The target is a bacterial DUF1330 domain-containing protein.

Target sequence: MEAYFIISYDIVDFETFQNYPPAVLGILQQYGGELLVSDTDAVVIEGERKMMHAIIKFPSQEMAMECFNSEEYQAVRAFRVNSTKDNTVIMAKAFNPNA

Starting nanobody sequence: QVQLVESGGGLVQPGGSLRLSCAASGFDPETFAYISMGWFRQAPGQGLEAVAAILIVFNMTYYADSVKGRFTISRDNSKNTLYLQMNSLRAEDTAVYYCAARRWTSSNLLTGKAYWGQGTLVTVSS

Modelled complex:
């Protein structure tokens, strides 16, 4: 069953943050991850937004957690964590009404 | 050889506008590359502050809180030129403004390589 990381945060240190997207894209691909949304100009329909909204699709919950827990991802995670605030990183499962 | 050349600085009254330009040249073609381009500023006696930037592959635009709603960053790919439109200028915007780029390639994905212009002075004064 496919899984999704649903992500939001504010960037407070662009100089550090800019190293994160180039370093992380290849790591996501190693675990079957697909970056579906990476949007700093998301439109508010209701509620409030953060500076960044992102969605990453994985083939399974297991692959998503293997990516997150991997040595290679953990080595670059600091670029995001040390440069952002109010992070949300949640994992949701695919909607499958016929299951 | 990568070069970044700024222009458009000068003296302007509070509430006025300026448009900075940064002409970029000498980027080598690469099969797999990421690029950010942006503006940093340094007021006398202060450190560098990121003002606005574009992280091109991710279609991401960043603005410092102090300039949101007043400054607009844009890029003309056909001219390989980065712009900063500065409106409603204030005395605290007085600084040397630097164009900067950072490029990550397959051989340097963690830190990339940074390039800086020489700077252009913006003075906001009555």

All structures and binding outcomes here are computed predictions, not measurements.

## Trial 1: R102S

The starting nanobody is the first template, the design to beat. R102S shortens its CDR3 residue Arg102 (numbering is sequential), which rests against target Gln18. With this swap, the binder's predicted hold loosens sharply. No reliable pose emerges, but serine is probably too short to replace arginine's contact.

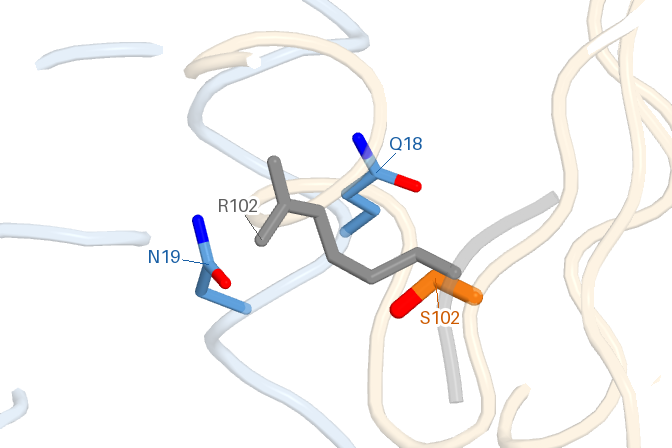
R102S laid onto the template's pose, with the old side chain gray, the new one orange, and target Gln18 and Asn19 blue. The close-ups each come from a single predicted structure, whose polar contacts are dashed; some don't hold up in repeat predictions, and the text doesn't count them.

## Trial 2: R102Y

R102Y puts an aromatic ring in place of the same arginine beside target Gln18. In predicted binding, the advantage goes to the template by a wide margin. The variant cannot be placed with confidence, which suggests that bulk alone does not substitute for arginine's flexible reach or charge.

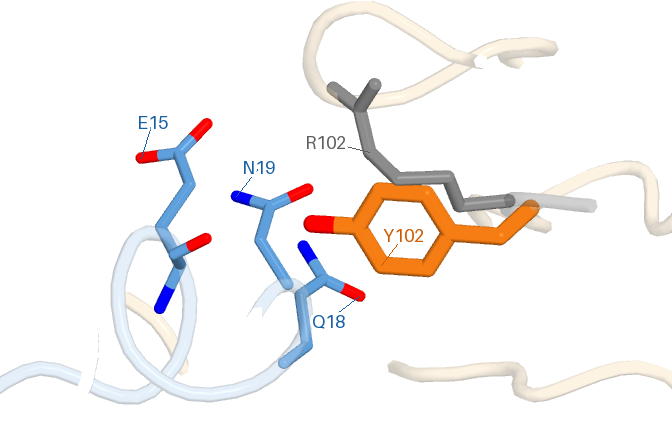
R102Y overlaid on the template's pose, near target Glu15, Gln18 and Asn19.

## Trial 3: S36H+L55F

S36H+L55F enlarges two binder residues: Ser36 in CDR1, which hydrogen-bonds to target Gln18, and Leu55 in CDR2, which lies against target Pro21. The variant is predicted to bind far more weakly than the template. It has no dependable pose, and this trial alone cannot assign the loss to either swap.

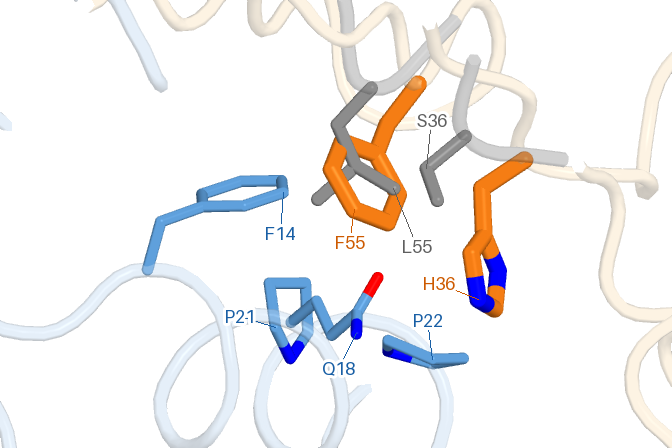
S36H+L55F with target Phe14, Gln18, Pro21 and Pro22.

## Trial 4: L109W

L109W replaces a CDR3 leucine that only grazes target Pro22 and Ala23. With tryptophan there, the modelled hold becomes much looser. The binding geometry is uncertain, though the large ring may not fit beside the target helix.

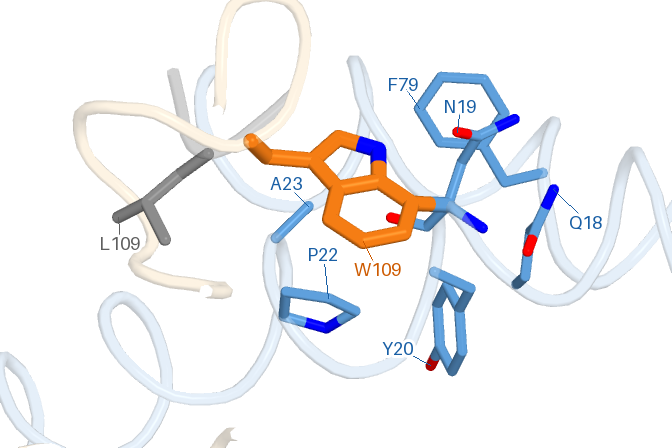
L109W with target Gln18, Asn19, Tyr20, Pro22, Ala23 and Phe79.

## Trial 5: R102E

R102E reverses the charge of the binder arginine that meets target Gln18. Against this variant, the template has a large predicted advantage. Again no trustworthy pose results. Since small, aromatic and acidic replacements all fare badly, the position seems to need arginine's length, its positive charge or both.

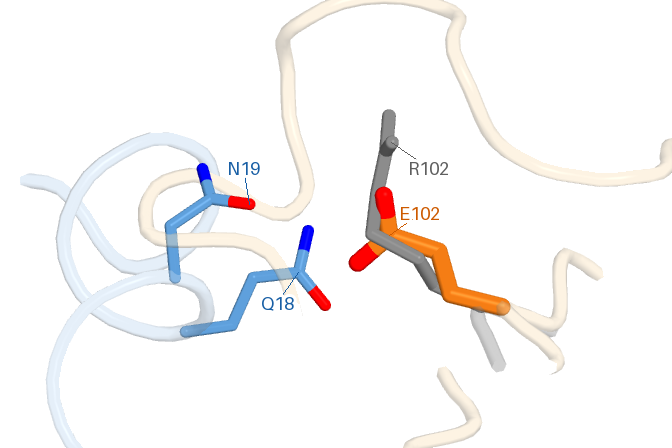
R102E superimposed on the template's pose, beside target Gln18 and Asn19.

## Trial 6: W104N+L109M

W104N+L109M alters two CDR3 residues. Trp104 covers target Gln18, Asn19 and Pro22 and hydrogen-bonds to Asn19, while Leu109 brushes target Pro22 and Ala23. Computed binding is far weaker than the template's, with no well-defined pose. Losing the broad indole ring is a plausible cause, but the methionine's effect is not separated from it.

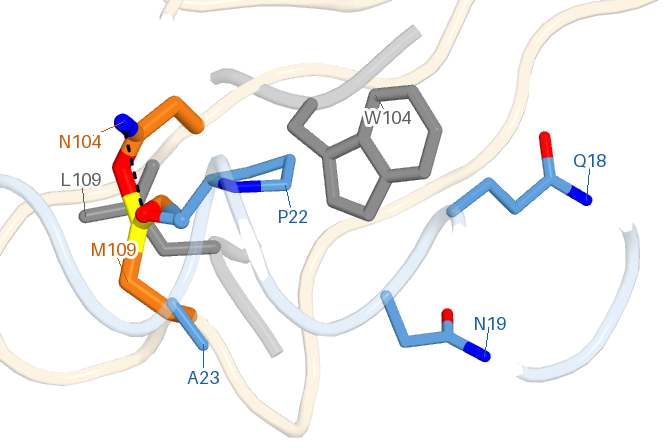
W104N+L109M with target Gln18, Asn19, Pro22 and Ala23.

## Trial 7: W104S

W104S changes only the binder tryptophan lying across target Gln18, Asn19 and Pro22. With serine in its place, the predicted hold slackens greatly. The variant finds no convincing placement, probably because a small hydroxyl side chain cannot cover that stretch of helix.

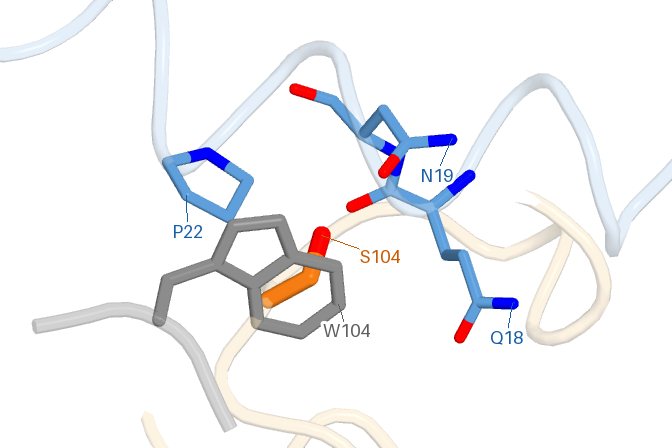
W104S laid onto the template's pose, with target Gln18, Asn19 and Pro22.

## Trial 8: R103A

R103A trims a CDR3 arginine that makes no lasting contact with the target. Versus the template, the predicted advantage goes to the variant, which becomes the new template. Ala103 makes no steady contact either, and binder Trp104 loses its hydrogen bond to target Asn19. The contacts do not explain the gain; an effect on loop shape or charge is possible.

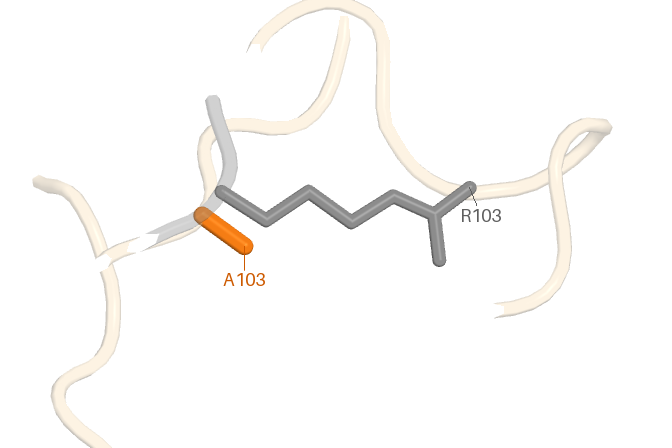
R103A, with no target residue close enough to be drawn.

## Trial 9: M60I

M60I changes CDR2 Met60, which in this template touches target Pro21, Thr40 and Met52. The variant is predicted to bind more tightly, so M60I joins R103A in the template. Ile60 keeps those partners and adds target Phe17. A branched, less flexible side chain may fit this largely hydrophobic patch between helix and strand more snugly.

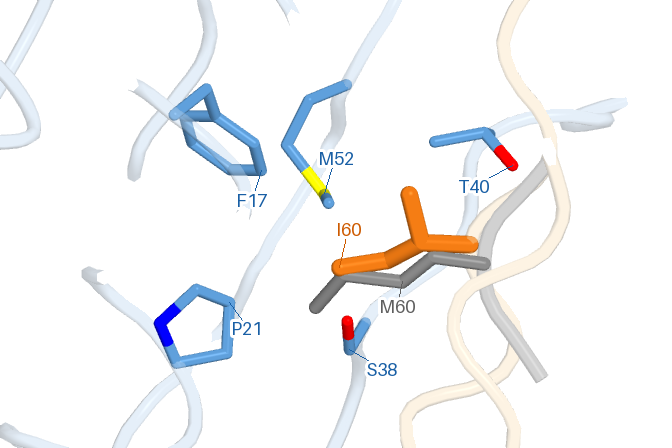
M60I among target Phe17, Pro21, Ser38, Thr40 and Met52.

## Trial 10: W104Y

W104Y puts a smaller aromatic where binder Trp104 meets target Gln18, Asn19 and Pro22. With this swap, the computed hold loosens greatly. Tyr104 still touches Asn19 and Pro22, and hydrogen-bonds to Asn19 and the Gln18 backbone. Binder Leu55 and Val57 gain helix contacts, but binder Tyr34 and Phe58 lose target Pro22, and Ile60 loses target Pro21. The new hydrogen bonds apparently cannot make up for the packing that tryptophan supports.

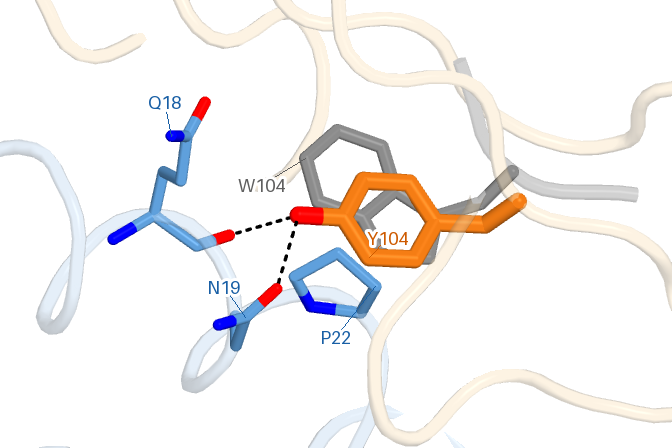
W104Y beside target Gln18, Asn19 and Pro22.

## Trial 11: Y34V+W104I

Y34V+W104I makes two binder aromatics aliphatic: CDR1 Tyr34, on target Pro22, and Trp104, on target Gln18, Asn19 and Pro22. The prediction strongly favors the template. Val34 has no stable contact, Ile104 only skims Pro22, and the binder shifts, bringing its Ile35 onto Pro22 as its Phe58 leaves that residue. The rings may help set the binder's position, although their separate roles are unresolved here.

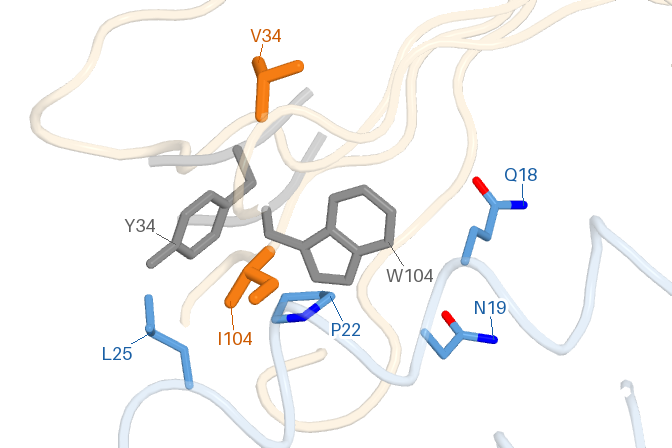
Y34V+W104I with target Gln18, Asn19, Pro22 and Leu25.

## Trial 12: Y34D

Y34D exchanges the binder tyrosine on target Pro22 for a short acid. The variant is expected to bind more weakly than the template. Asp34 still reaches Pro22, and contacts appear elsewhere, including the hydrogen bond from binder Trp104 to target Asn19. Those contacts alone do not account for the loss, but a carboxylate is probably a poorer partner for proline than an aromatic face.

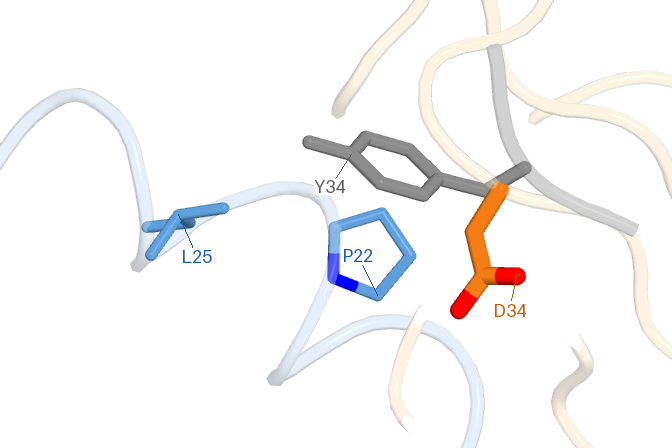
Y34D near target Pro22 and Leu25.

## Trial 13: L55F+A114D

L55F+A114D enlarges binder Leu55, which touches target Pro21, and adds a charge at CDR3 Ala114, which has no steady target contact. With both swaps, the predicted hold tightens, and both enter the template.

Phe55 lies against target Gln18 and Pro22, while Asp114 sits near the like-charged target Glu15, normally an unfavorable pairing. Binder Asn59 and Arg102 gain hydrogen bonds to the backbones of target Ser38 and Glu15, respectively, and binder Ser36 now packs against Gln18. Binder Ile60 loses target Pro21, and Trp104 loses target Asn19. Better seating on the helix could explain the gain, but neither swap can be credited alone.

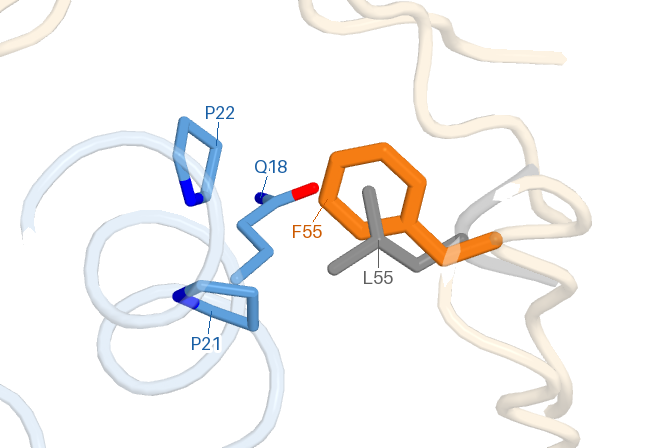
L55F with target Gln18, Pro21 and Pro22.

## Trial 14: S36Y

S36Y enlarges the binder serine that both touches and hydrogen-bonds to target Gln18. In modelled binding, the template comes out far ahead. Tyr36 contacts target Phe14 and Gln18 without that hydrogen bond, and binder Tyr62 loses target Ile11. The site seems to want a small polar residue, which would also fit the histidine result in trial 3.

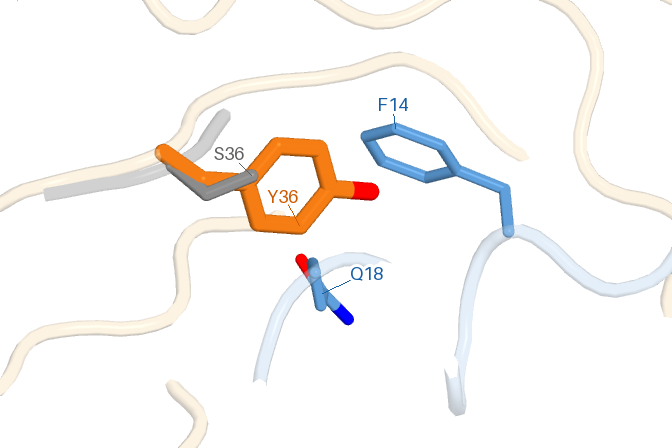
S36Y beside target Phe14 and Gln18.

## Trial 15: F55I+Y62D

F55I+Y62D removes two CDR2 rings: Phe55, on target Gln18 and Pro22, and Tyr62, on target Ile11, Phe14 and Met51. The variant is predicted to bind much more weakly than the template. Ile55 reaches target Phe14, Phe17, Gln18 and Pro21, whereas Asp62 keeps only Phe14. Binder Phe58 also loses Pro22 and its backbone hydrogen bond to target Ser38. Putting a charge on the hydrophobic patch is a likely cost, though the swaps are not tested apart.

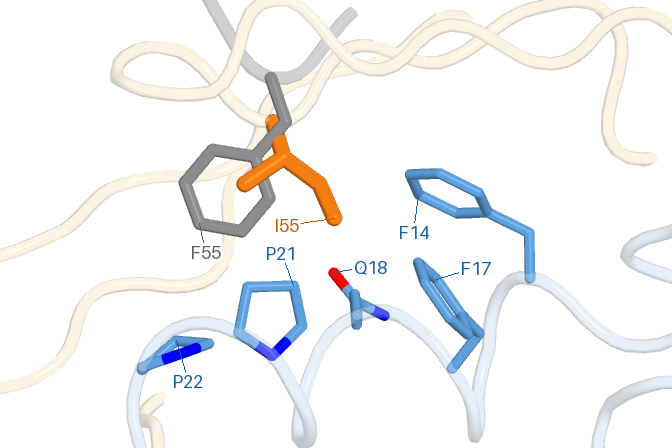
F55I among target Phe14, Phe17, Gln18, Pro21 and Pro22.

## Trial 16: W104H

W104H gives a smaller, more polar ring to binder position 104, where tryptophan now touches target Gln18 and Pro22. With histidine, the modelled hold loosens sharply. His104 keeps Pro22 and both contacts and hydrogen-bonds to target Asn19, but neither it nor binder Ser36 packs against Gln18. As with tyrosine, a bond to Asn19 appears a poor trade for the indole's coverage.

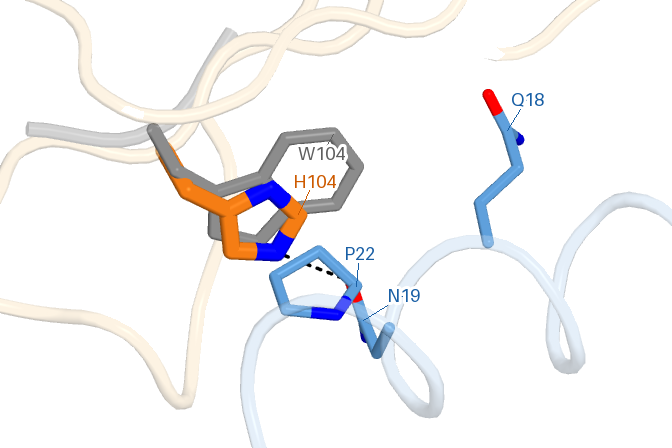
W104H with target Gln18, Asn19 and Pro22.

## Trial 17: Y34V

Y34V, now on its own, replaces the binder tyrosine resting on target Pro22. The predicted advantage lies heavily with the template. No reliable pose is found, even with binder Trp104 intact. Together with Y34D, this suggests that the proline is best met by a ring, and that hydrophobicity alone is not enough.

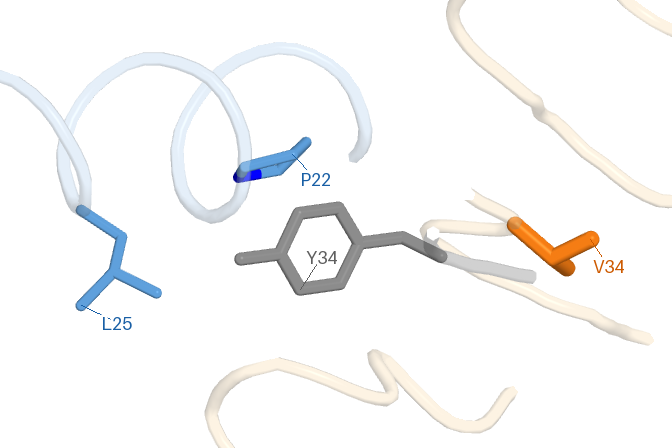
Y34V near target Pro22 and Leu25.

## The resulting design and the target's preferences

The best design carries L55F+M60I+R103A+A114D and is predicted to bind far better than the start, with a confidently modelled interface.

Final sequence: QVQLVESGGGLVQPGGSLRLSCAASGFDPETFAYISMGWFRQAPGQGLEAVAAIFIVFNITYYADSVKGRFTISRDNSKNTLYLQMNSLRAEDTAVYYCAARAWTSSNLLTGKDYWGQGTLVTVSS

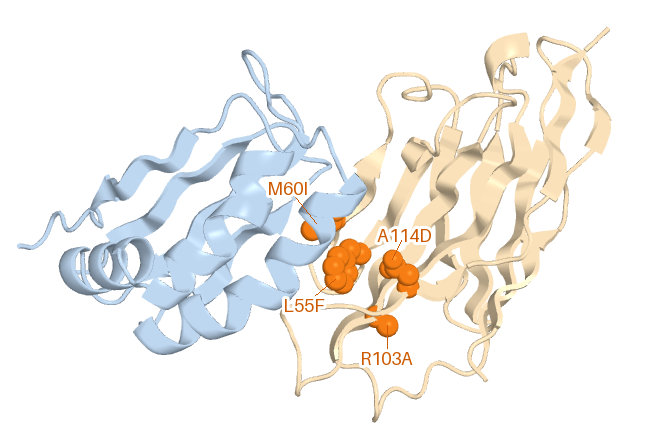
The whole final complex, with the target pale blue, the binder pale orange and side chains that differ from the start as orange spheres.

The predictions favor a binder that lays aromatic side chains over the target helix around Gln18, Pro21 and Pro22. Binder Tyr34, Phe55, Phe58 and Trp104 all meet Pro22, although Phe55 improves the design only as tested alongside Asp114. Position 36 is best kept small and able to hydrogen-bond to target Gln18. Position 102 favors arginine, which in the final model touches Gln18, forms a salt bridge with target Glu15 and hydrogen-bonds to target Asn19.

Beside the helix, the predictions favor hydrophobic packing from CDR2: branched Ile60 against target Phe17, Thr40 and Met52, and Tyr62 against target Ile11, Phe14 and Met51. Hydrogen bonds involving the backbone link binder Phe58 and Asn59 to target Ser38, and binder Thr61 to target Thr40. Away from direct contact, alanine is preferred to arginine at binder position 103.

The predictions disfavor replacing binder Arg102, shrinking Trp104 even for extra hydrogen bonds, removing the ring at 34, and adding bulk at 36 or 109. Less certainly, they also disfavor an acid at 62.